# Designing an antibody Fv against a phosphoribosylglycinamide synthetase N-terminal domain-containing protein

Target: MAVRILLLGNGGREHALAWKIAKSELLDALYVCPGNGGTAQEPKTVNVDLDPTDFPGLVDFAVKNEITLVVPGPEQPLVDGIETYFRKGGHLLIFRG

Starting Fv, numbered sequentially along each chain: VH: QVQLVQSGAEVKKPGSSVKVSCKASGGTSSINYLSWVRQAPGQGLEWMGWIHTRIDMINYAQKFQGRVIITADESSNTAYMELNSLKSEDTAVYYCAKREYDYDLEGSRMKSRIEEIWGQGTMVTVSS VL: DIVLTQTPLSLPVSLGDQASISCRSSQSDLYEDGGSSLHWYLQKPGQSPKLLIYKTSNRYSGVPDRFSGSGSGTDFTLKISRVEAEDLGVYFCSQRDPDPTVTFGAGTKLELK

Predicted complex (target, then binder):
């Protein structure tokens, strides 16, 4: 039922997404990699200092932290290819915005 | 504590192949995310490729594409690097390196730590 | 592909000196705060490389606080506040390319004068 989300990005548009997501009653946790000061202020939201170019490492994070949904932010460069890594992680979904 | 133990030194002729093994032991010994790096005598480090057994993916450095085969056997916690069509320029120490990530999920921020273990190296000498 | 340029290639020191090593990347880091892919390694004679600093400024476990890393964008620096004999060896910077490759600098040899 509850969702655990990894949002990739550090811009103002990612903060706007985090703000919207944080309102959801279904949200268990929101992680923003790397995030910004605005995202750090949102309920249930934690910024994460992961290397956003290390896609295998992001999959490891997602598995270990029971992420159910990965969201590439609108300002995230390098969106292409990342879906393959998370889909092969077996239980993660990725939405393109 | 995880350790990586590599197979012993090898002497090879040009045109042949070599297969170096890297066995993980201790701790959580799954291969998971492992790279191969080589170092020619007196030279710097050169990344060859990585394997990620959790997502069943392999990537090779462009320079080695077509000559290197990286595999893993999770049942024995052993990774392998095979380099074909050897030349004298392939004389080097070959290292495996395993990377793991830890996270502090209970702090006011999520901090990630990298844990990285290198094998002892395997000298491969290619000479006539 | 990323090119990492280290300077100097050789750094002669006396024990107790401060040392500074530079690494310049041909490609800017995508996320300057918290997401850096720039790492530092030390390789002592006869040993495999060991991770020293990860993500620009984080000391690896067991690394003394006399080591510090800094930088952003394309310019990165490793500093040793007081060199000890066990610090001698070759220092490499390393960076991950978004096309999930790994690049190493050519190395900086820290040696006694």
């Amino acid at each position: 039922m509850a969702v655990r989300i990894l949002l990739l990005g550090n811009g103002g548009r990612e903060h706007a997404l985090a703000w919207k997501i944080a309102k959801s009653e279904l949200l268990d946790a929101l992680y923003v990699c790397p995030g910004n000061g605005g995202t750090a202020q949102e309920p249930k939201t934690v910024n994460v200092d992961l290397d956003p170019t290390d896609f295998p490492g992001l999959v490891d994070f997602a598995v270990k932290n029971e992420i159910t949904l990965v969201v590439p932010g609108p300002e995230q460069p390098l969106v292409d290819g990342i879906e393959t890594y998370f889909r092969k992680g077996g239980h993660l979904l990725i939405f393109r915005g | 504590q995880v350790q990586l133990v590599q197979s012993g030194a090898e002497v090879k002729k040009p045109g042949s192949s070599v297969k170096v093994s890297c066995k993980a032991s201790g701790g959580t010994s799954s291969i998971n995310y492992l790279s191969w790096v080589r170092q020619a005598p007196g030279q710097g480090l050169e990344w060859m490729g990585w394997i990620h057994t959790r997502i069943d993916m392999i990537n090779y450095a462009q320079k080695f594409q077509g000559r290197v085969i990286i595999t893993a056997d999770e049942s024995s916690n052993t990774a392998y690097m095979e380099l074909n069509s050897l030349k004298s320029e392939d004389t080097a120490v070959y290292y495996c390196a395993k990377r793991e990530y830890d996270y502090d999920l209970e702090g006011s921020r999520m901090k990630s730590r990298i844990e990285e273990i290198w094998g002892q190296g395997t000298m491969v000498t290619v000479s006539s | 592909d990323i090119v990492l340029t280290q300077t100097p290639l050789s750094l002669p020191v006396s024990l107790g000196d401060q040392a500074s090593i530079s690494c310049r990347s041909s490609q800017s880091d995508l996320y300057e705060d918290g997401g850096s892919s720039l790492h530092w390694y030390l390789q002592k004679p006869g040993q495999s490389p060991k991770l020293l600093i990860y993500k620009t400024s984080n000391r690896y476990s067991g690394v003394p606080d006399r080591f510090s890393g800094s930088g952003s964008g394309t310019d990165f620096t490793l500093k040793i506040s007081r060199v000890e004999a066990e610090d001698l060896g070759v220092y490499f910077c390393s960076q991950r390319d978004p096309d999930p490759t790994v690049t190493f600098g050519a190395g900086t040899k820290l040696e006694l004068k």

All structures and binding outcomes here are computed predictions, not measurements.

## CDR-H2 and the light-chain loops

Is predicted binding up, down or flat after heavy-chain N32Y+H52K with light-chain R96N? Sharply down. Originally, heavy-chain N32 grazes target D60, H52 rests against target P56 and hydrogen-bonds to its backbone, and light-chain R96 forms a salt bridge with target D54. The variant has no reliable pose, so its contacts cannot be read and no single replacement can be blamed.

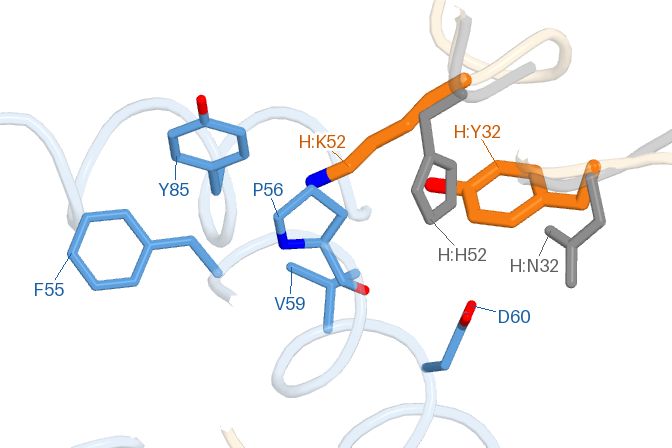
Heavy-chain H52K+N32Y, overlaid on the earlier pose near target P56, D60 and Y85, with old side chains gray, new ones orange and target residues blue. These views use one predicted model apiece and draw its polar contacts as dashes; a bond that most other predictions lack is treated as absent in the text.

Does light-chain P98E make a better or a worse binder? Neither; the prediction stays comparable. The proline touches target T53, while the glutamate finds no lasting partner, suggesting that this contact contributes little.

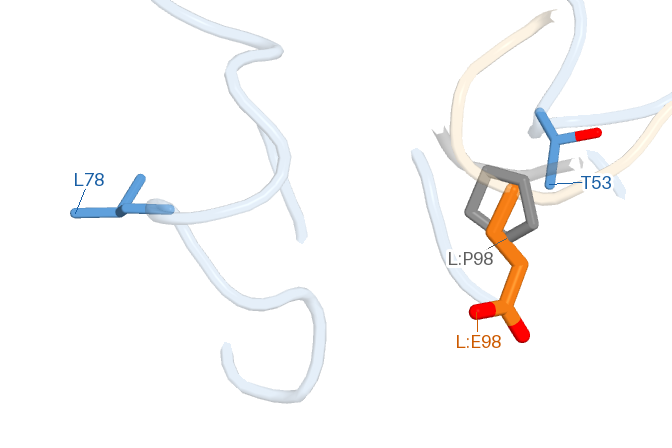
Light-chain P98E with target T53 and L78.

If the binder carried heavy-chain R54K+Y101V and light-chain Y31F, would binding get stronger? No, it is predicted to weaken. Heavy-chain K54 leaves target V63 and only brushes D60. Heavy-chain V101 keeps a backbone hydrogen bond to target K64 but loses the tyrosine's bond to D54 and contact with G57. Light-chain F31 retains its packing but has no hydroxyl for target Q76. Any of these losses could matter.

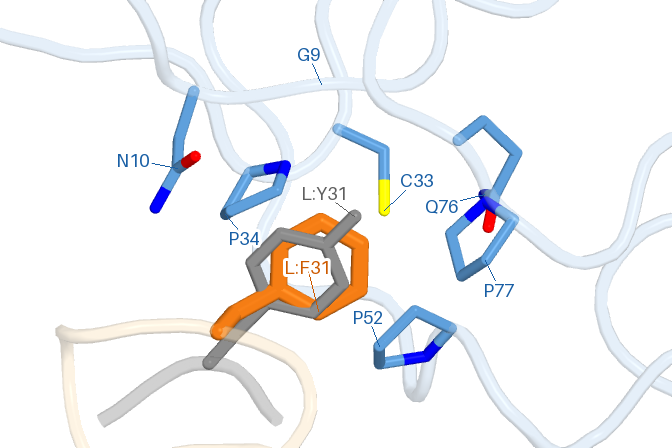
Light-chain Y31F with target N10, P34, P52 and Q76.

Which way does predicted binding move after light-chain D33Y? Up, by a large margin. In CDR-L1, the aspartate hardly reaches target N10 and P34, whereas the tyrosine settles against L8, G9, N10, P34, P52 and P74. Neighbouring light-chain Y31 gives up target N10, P34 and Q76 and meets T53. A broad aromatic ring probably suits this proline-rich surface better than a short, charged group. This design becomes the running best.

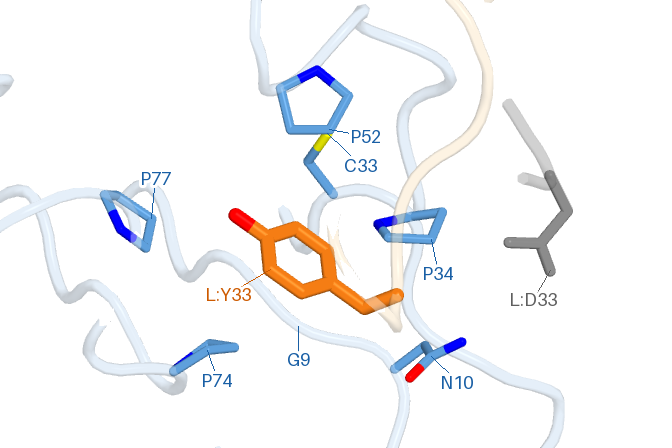
Light-chain D33Y, with the old binder overlaid on the new pose, near target G9, N10, P34, P52 and P74.

## CDR-H3 and its light-chain partners

Is the binder better or worse with heavy-chain S112H? Worse, by the prediction. Serine hydrogen-bonds to both the side chain and backbone of target D49. Histidine keeps only a bond to the backbone and leans on D49 and L50, while light-chain K55 shifts its hydrogen bond from target D49 to L50. The ring may be too bulky here.

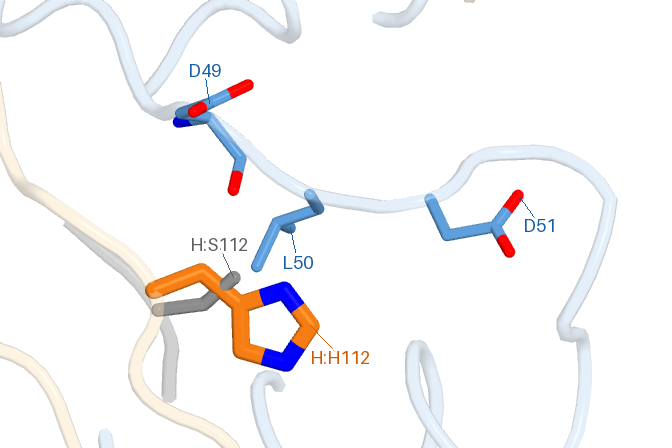
Heavy-chain S112H with target D49, L50 and D51.

Would light-chain P98G strengthen binding? No, modelled binding stays about the same. In the running best, this CDR-L3 proline lies against target T53, F55 and D80, which glycine only skims. Again, its contacts appear dispensable.

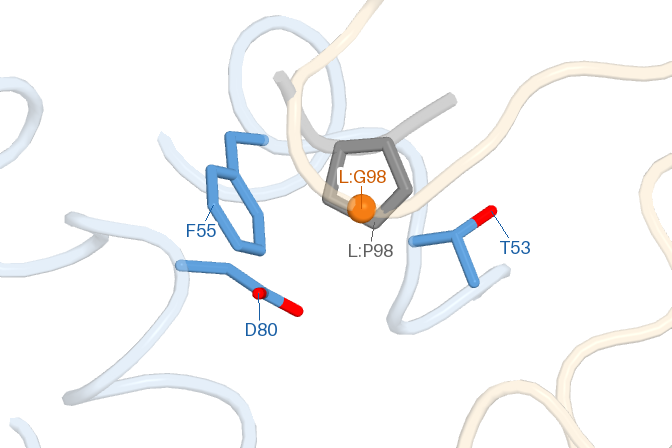
Light-chain P98G with target T53, F55 and D80.

Up, down or flat after heavy-chain R99L+L105V with light-chain S37D? Far down, in the prediction. Heavy-chain R99 lightly touches target D54, heavy-chain L105 meets V46, and light-chain S37 sits at the edge of D51 and T53. None of the new residues holds a steady contact, and the pose shifts. Removing a positive charge and adding a negative one near target aspartates may be unfavorable, though neither change is tested alone.

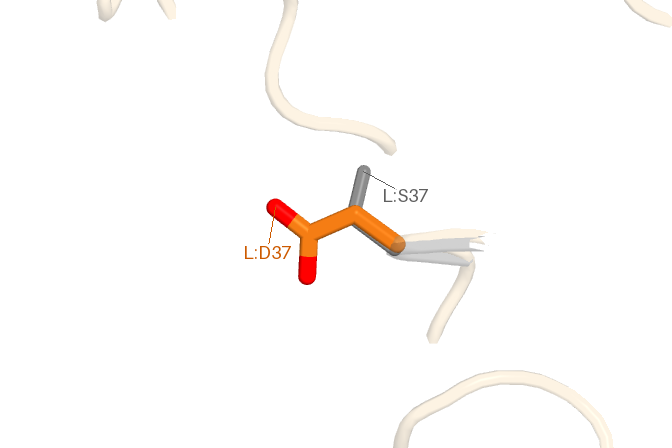
Light-chain S37D, with the old binder overlaid on the new pose and no target residue close enough to draw.

## The loops facing the target's helices

Does heavy-chain H52L give a better or a worse binder? A better one is predicted. Histidine and leucine both rest against target P56, so the contacts alone do not explain the gain. Leucine may simply be easier to bury against a nonpolar proline ring. The running best now carries H52L as well as light-chain D33Y.

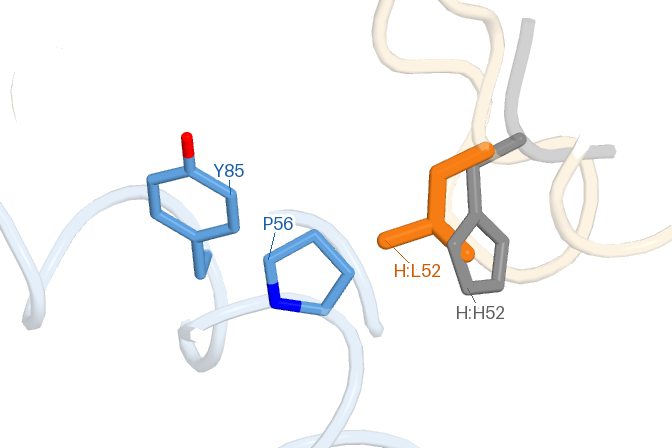
Heavy-chain H52L with target P56 and Y85.

With heavy-chain I55V, would binding get stronger? No, it is expected to weaken. This CDR-H2 isoleucine spans target V59, Y85 and G89, but valine, one carbon smaller, reaches only V59. The extra reach seems necessary to fill this patch.

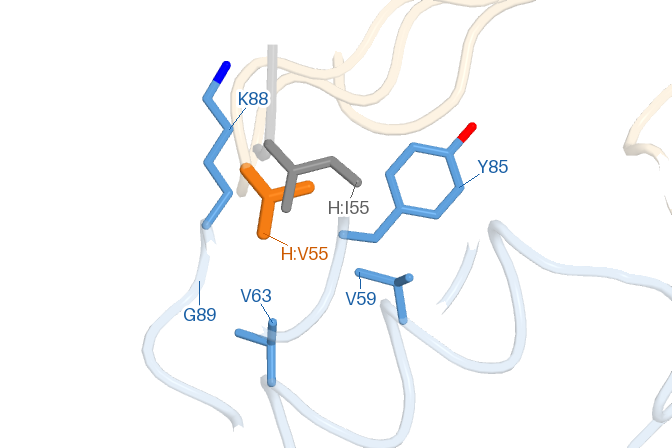
Heavy-chain I55V with target V59, Y85 and G89.

Where does predicted binding go after heavy-chain W50F+Y101M with light-chain Y33S? Steeply down. Heavy-chain F50 preserves the contacts with target P56 and Y85. Heavy-chain M101, however, loses target D54, G57 and D60, keeping just the backbone bond to K64. Light-chain S33 trades the ring's broad packing for a hydrogen bond to target N10. The lost tyrosines are plausible causes, but their effects cannot be separated.

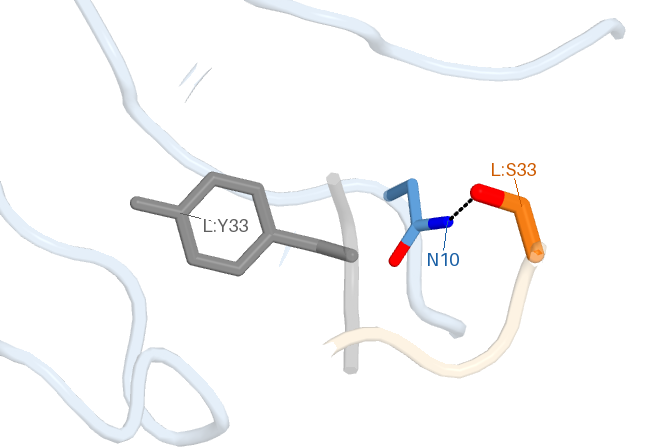
Light-chain Y33S, with the old binder overlaid on the new pose, beside target N10.

## Around the target's strands and F61

Do heavy-chain Y103D and light-chain Y33F+S37T make the binder better or worse? Much worse, as modelled. Heavy-chain Y103 lies against target L50, F61 and K64 and hydrogen-bonds to D60 and the F61 backbone. Aspartate abandons all of this for a bond to target N65, and the pose moves. Light-chain F33 keeps much of the tyrosine's packing, while light-chain T37 touches target T53 but loses serine's hydrogen bonds to D51 and T53. Placing a charge beside greasy side chains and an acid is a likely, though unproven, cause.

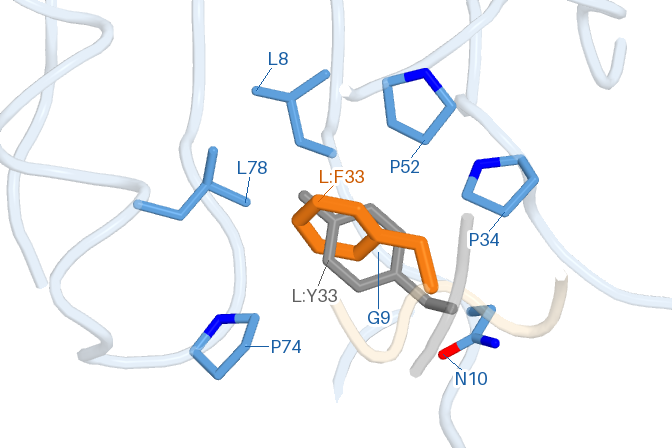
Light-chain Y33F with target L8, G9, N10, P34, P52 and L78.

If the binder carried heavy-chain Y103F+R109I+M110I, would it bind more strongly? Yes, stronger binding is predicted. F103 loses the hydroxyl's hydrogen bonds but covers target L50, D60, F61 and K64. I109 sits against target N47 and D49, where arginine only grazed V46 and N47. I110 keeps methionine's contacts with target Y31, V48 and F61 and its backbone pairing with N47 and D49, and adds V46. Closer nonpolar packing along the target's strand may explain the gain, which belongs to the group. All three replacements join the running best.

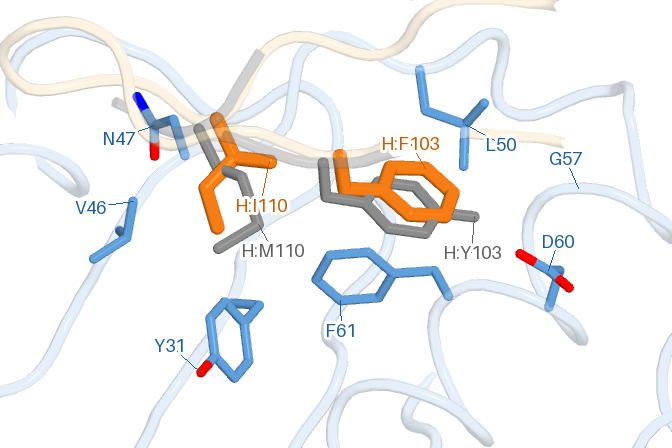
Heavy-chain M110I+Y103F with target Y31, V46, N47, L50, D60 and F61.

Is predicted binding up, down or flat after heavy-chain I109W? Down. Tryptophan keeps target N47 but loses D49, and nearby heavy-chain K111 loses its salt bridge to that aspartate. The large ring probably disturbs the loop's fit along the strand.

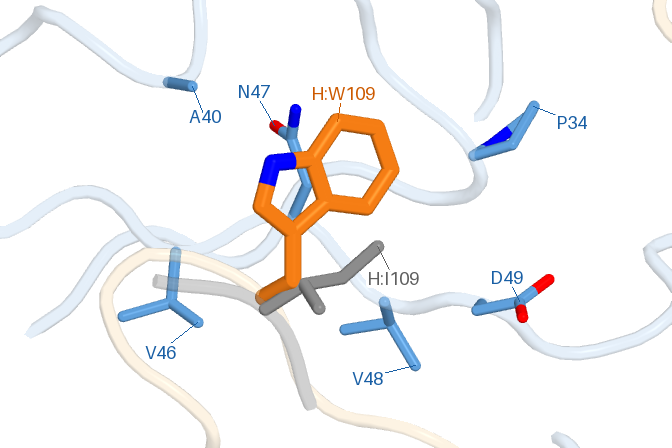
Heavy-chain I109W with target V46, N47, V48 and D49.

## The contacts at target P56 and D49

Is the binder better or worse for heavy-chain L52N? Worse, according to the prediction. This CDR-H2 leucine now touches both target P56 and Y85, whereas asparagine merely brushes V59. Heavy-chain M57 also loses target Y85. Since leucine outperforms both histidine and asparagine, the site appears to prefer a nonpolar side chain.

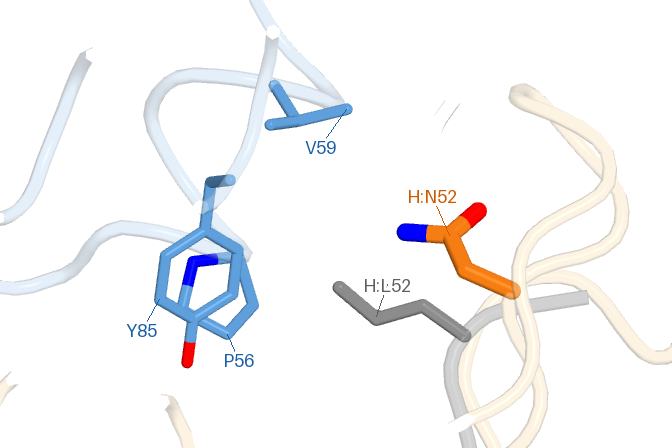
Heavy-chain L52N with target P56, V59 and Y85.

Would heavy-chain S112A tighten binding? No, computed binding is about level. Like serine, alanine touches target L50 and hydrogen-bonds to the D49 backbone, doing so through its own backbone. Given the histidine result, small size seems to matter more than the hydroxyl. The running best keeps serine.

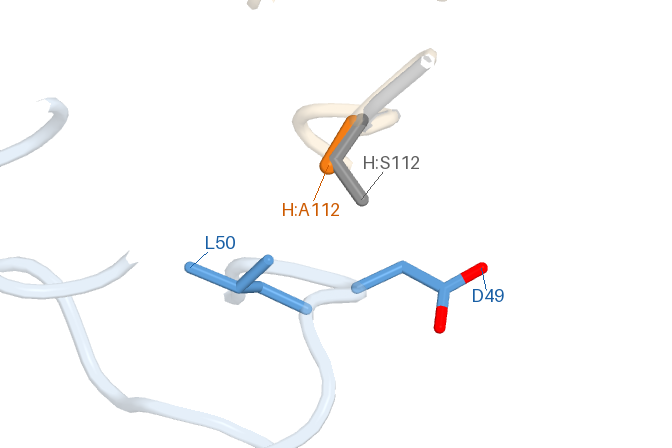
Heavy-chain S112A with target D49 and L50.

## What this target wants

The best design overall combines light-chain D33Y with heavy-chain H52L+Y103F+R109I+M110I. It has a confidently modelled interface and is predicted to bind far better than the start.

Final Fv: VH: QVQLVQSGAEVKKPGSSVKVSCKASGGTSSINYLSWVRQAPGQGLEWMGWILTRIDMINYAQKFQGRVIITADESSNTAYMELNSLKSEDTAVYYCAKREYDFDLEGSIIKSRIEEIWGQGTMVTVSS VL: DIVLTQTPLSLPVSLGDQASISCRSSQSDLYEYGGSSLHWYLQKPGQSPKLLIYKTSNRYSGVPDRFSGSGSGTDFTLKISRVEAEDLGVYFCSQRDPDPTVTFGAGTKLELK

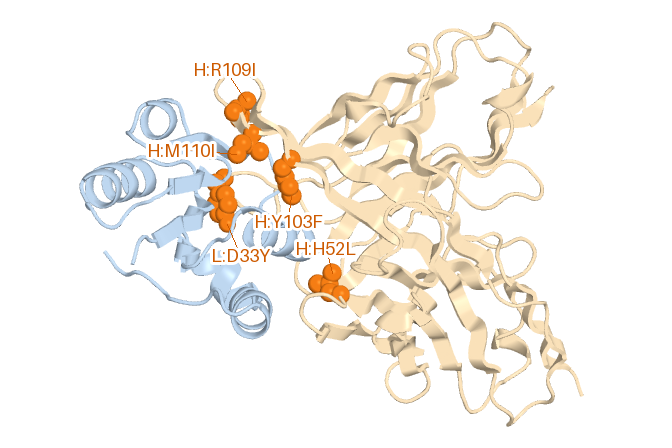
The final complex, with the target pale blue, the binder pale orange and side chains that differ from the start as orange spheres.

The predictions favor covering three target surfaces with well-fitted, largely nonpolar side chains. The patch around target P34, P52 and P74 favors an aromatic ring at light-chain 33, with tyrosine giving the clearest single gain. The helical face at target P56, V59 and Y85 favors leucine at heavy-chain 52 and isoleucine at 55. Target F61 and the V46–D49 strand favor heavy-chain F103, I109 and I110, supported as a set, with backbone pairing at 110 and a small residue at 112. Heavy-chain Y101, which hydrogen-bonds to target D54, looks worth keeping, although it is only ever replaced alongside other residues. Light-chain 98 is tolerant.

The predictions disfavor a polar residue at heavy-chain 52, a shorter one at 55, and bulky rings at 109 or 112. Less certainly, they also disfavor new negative charges near the target's aspartates.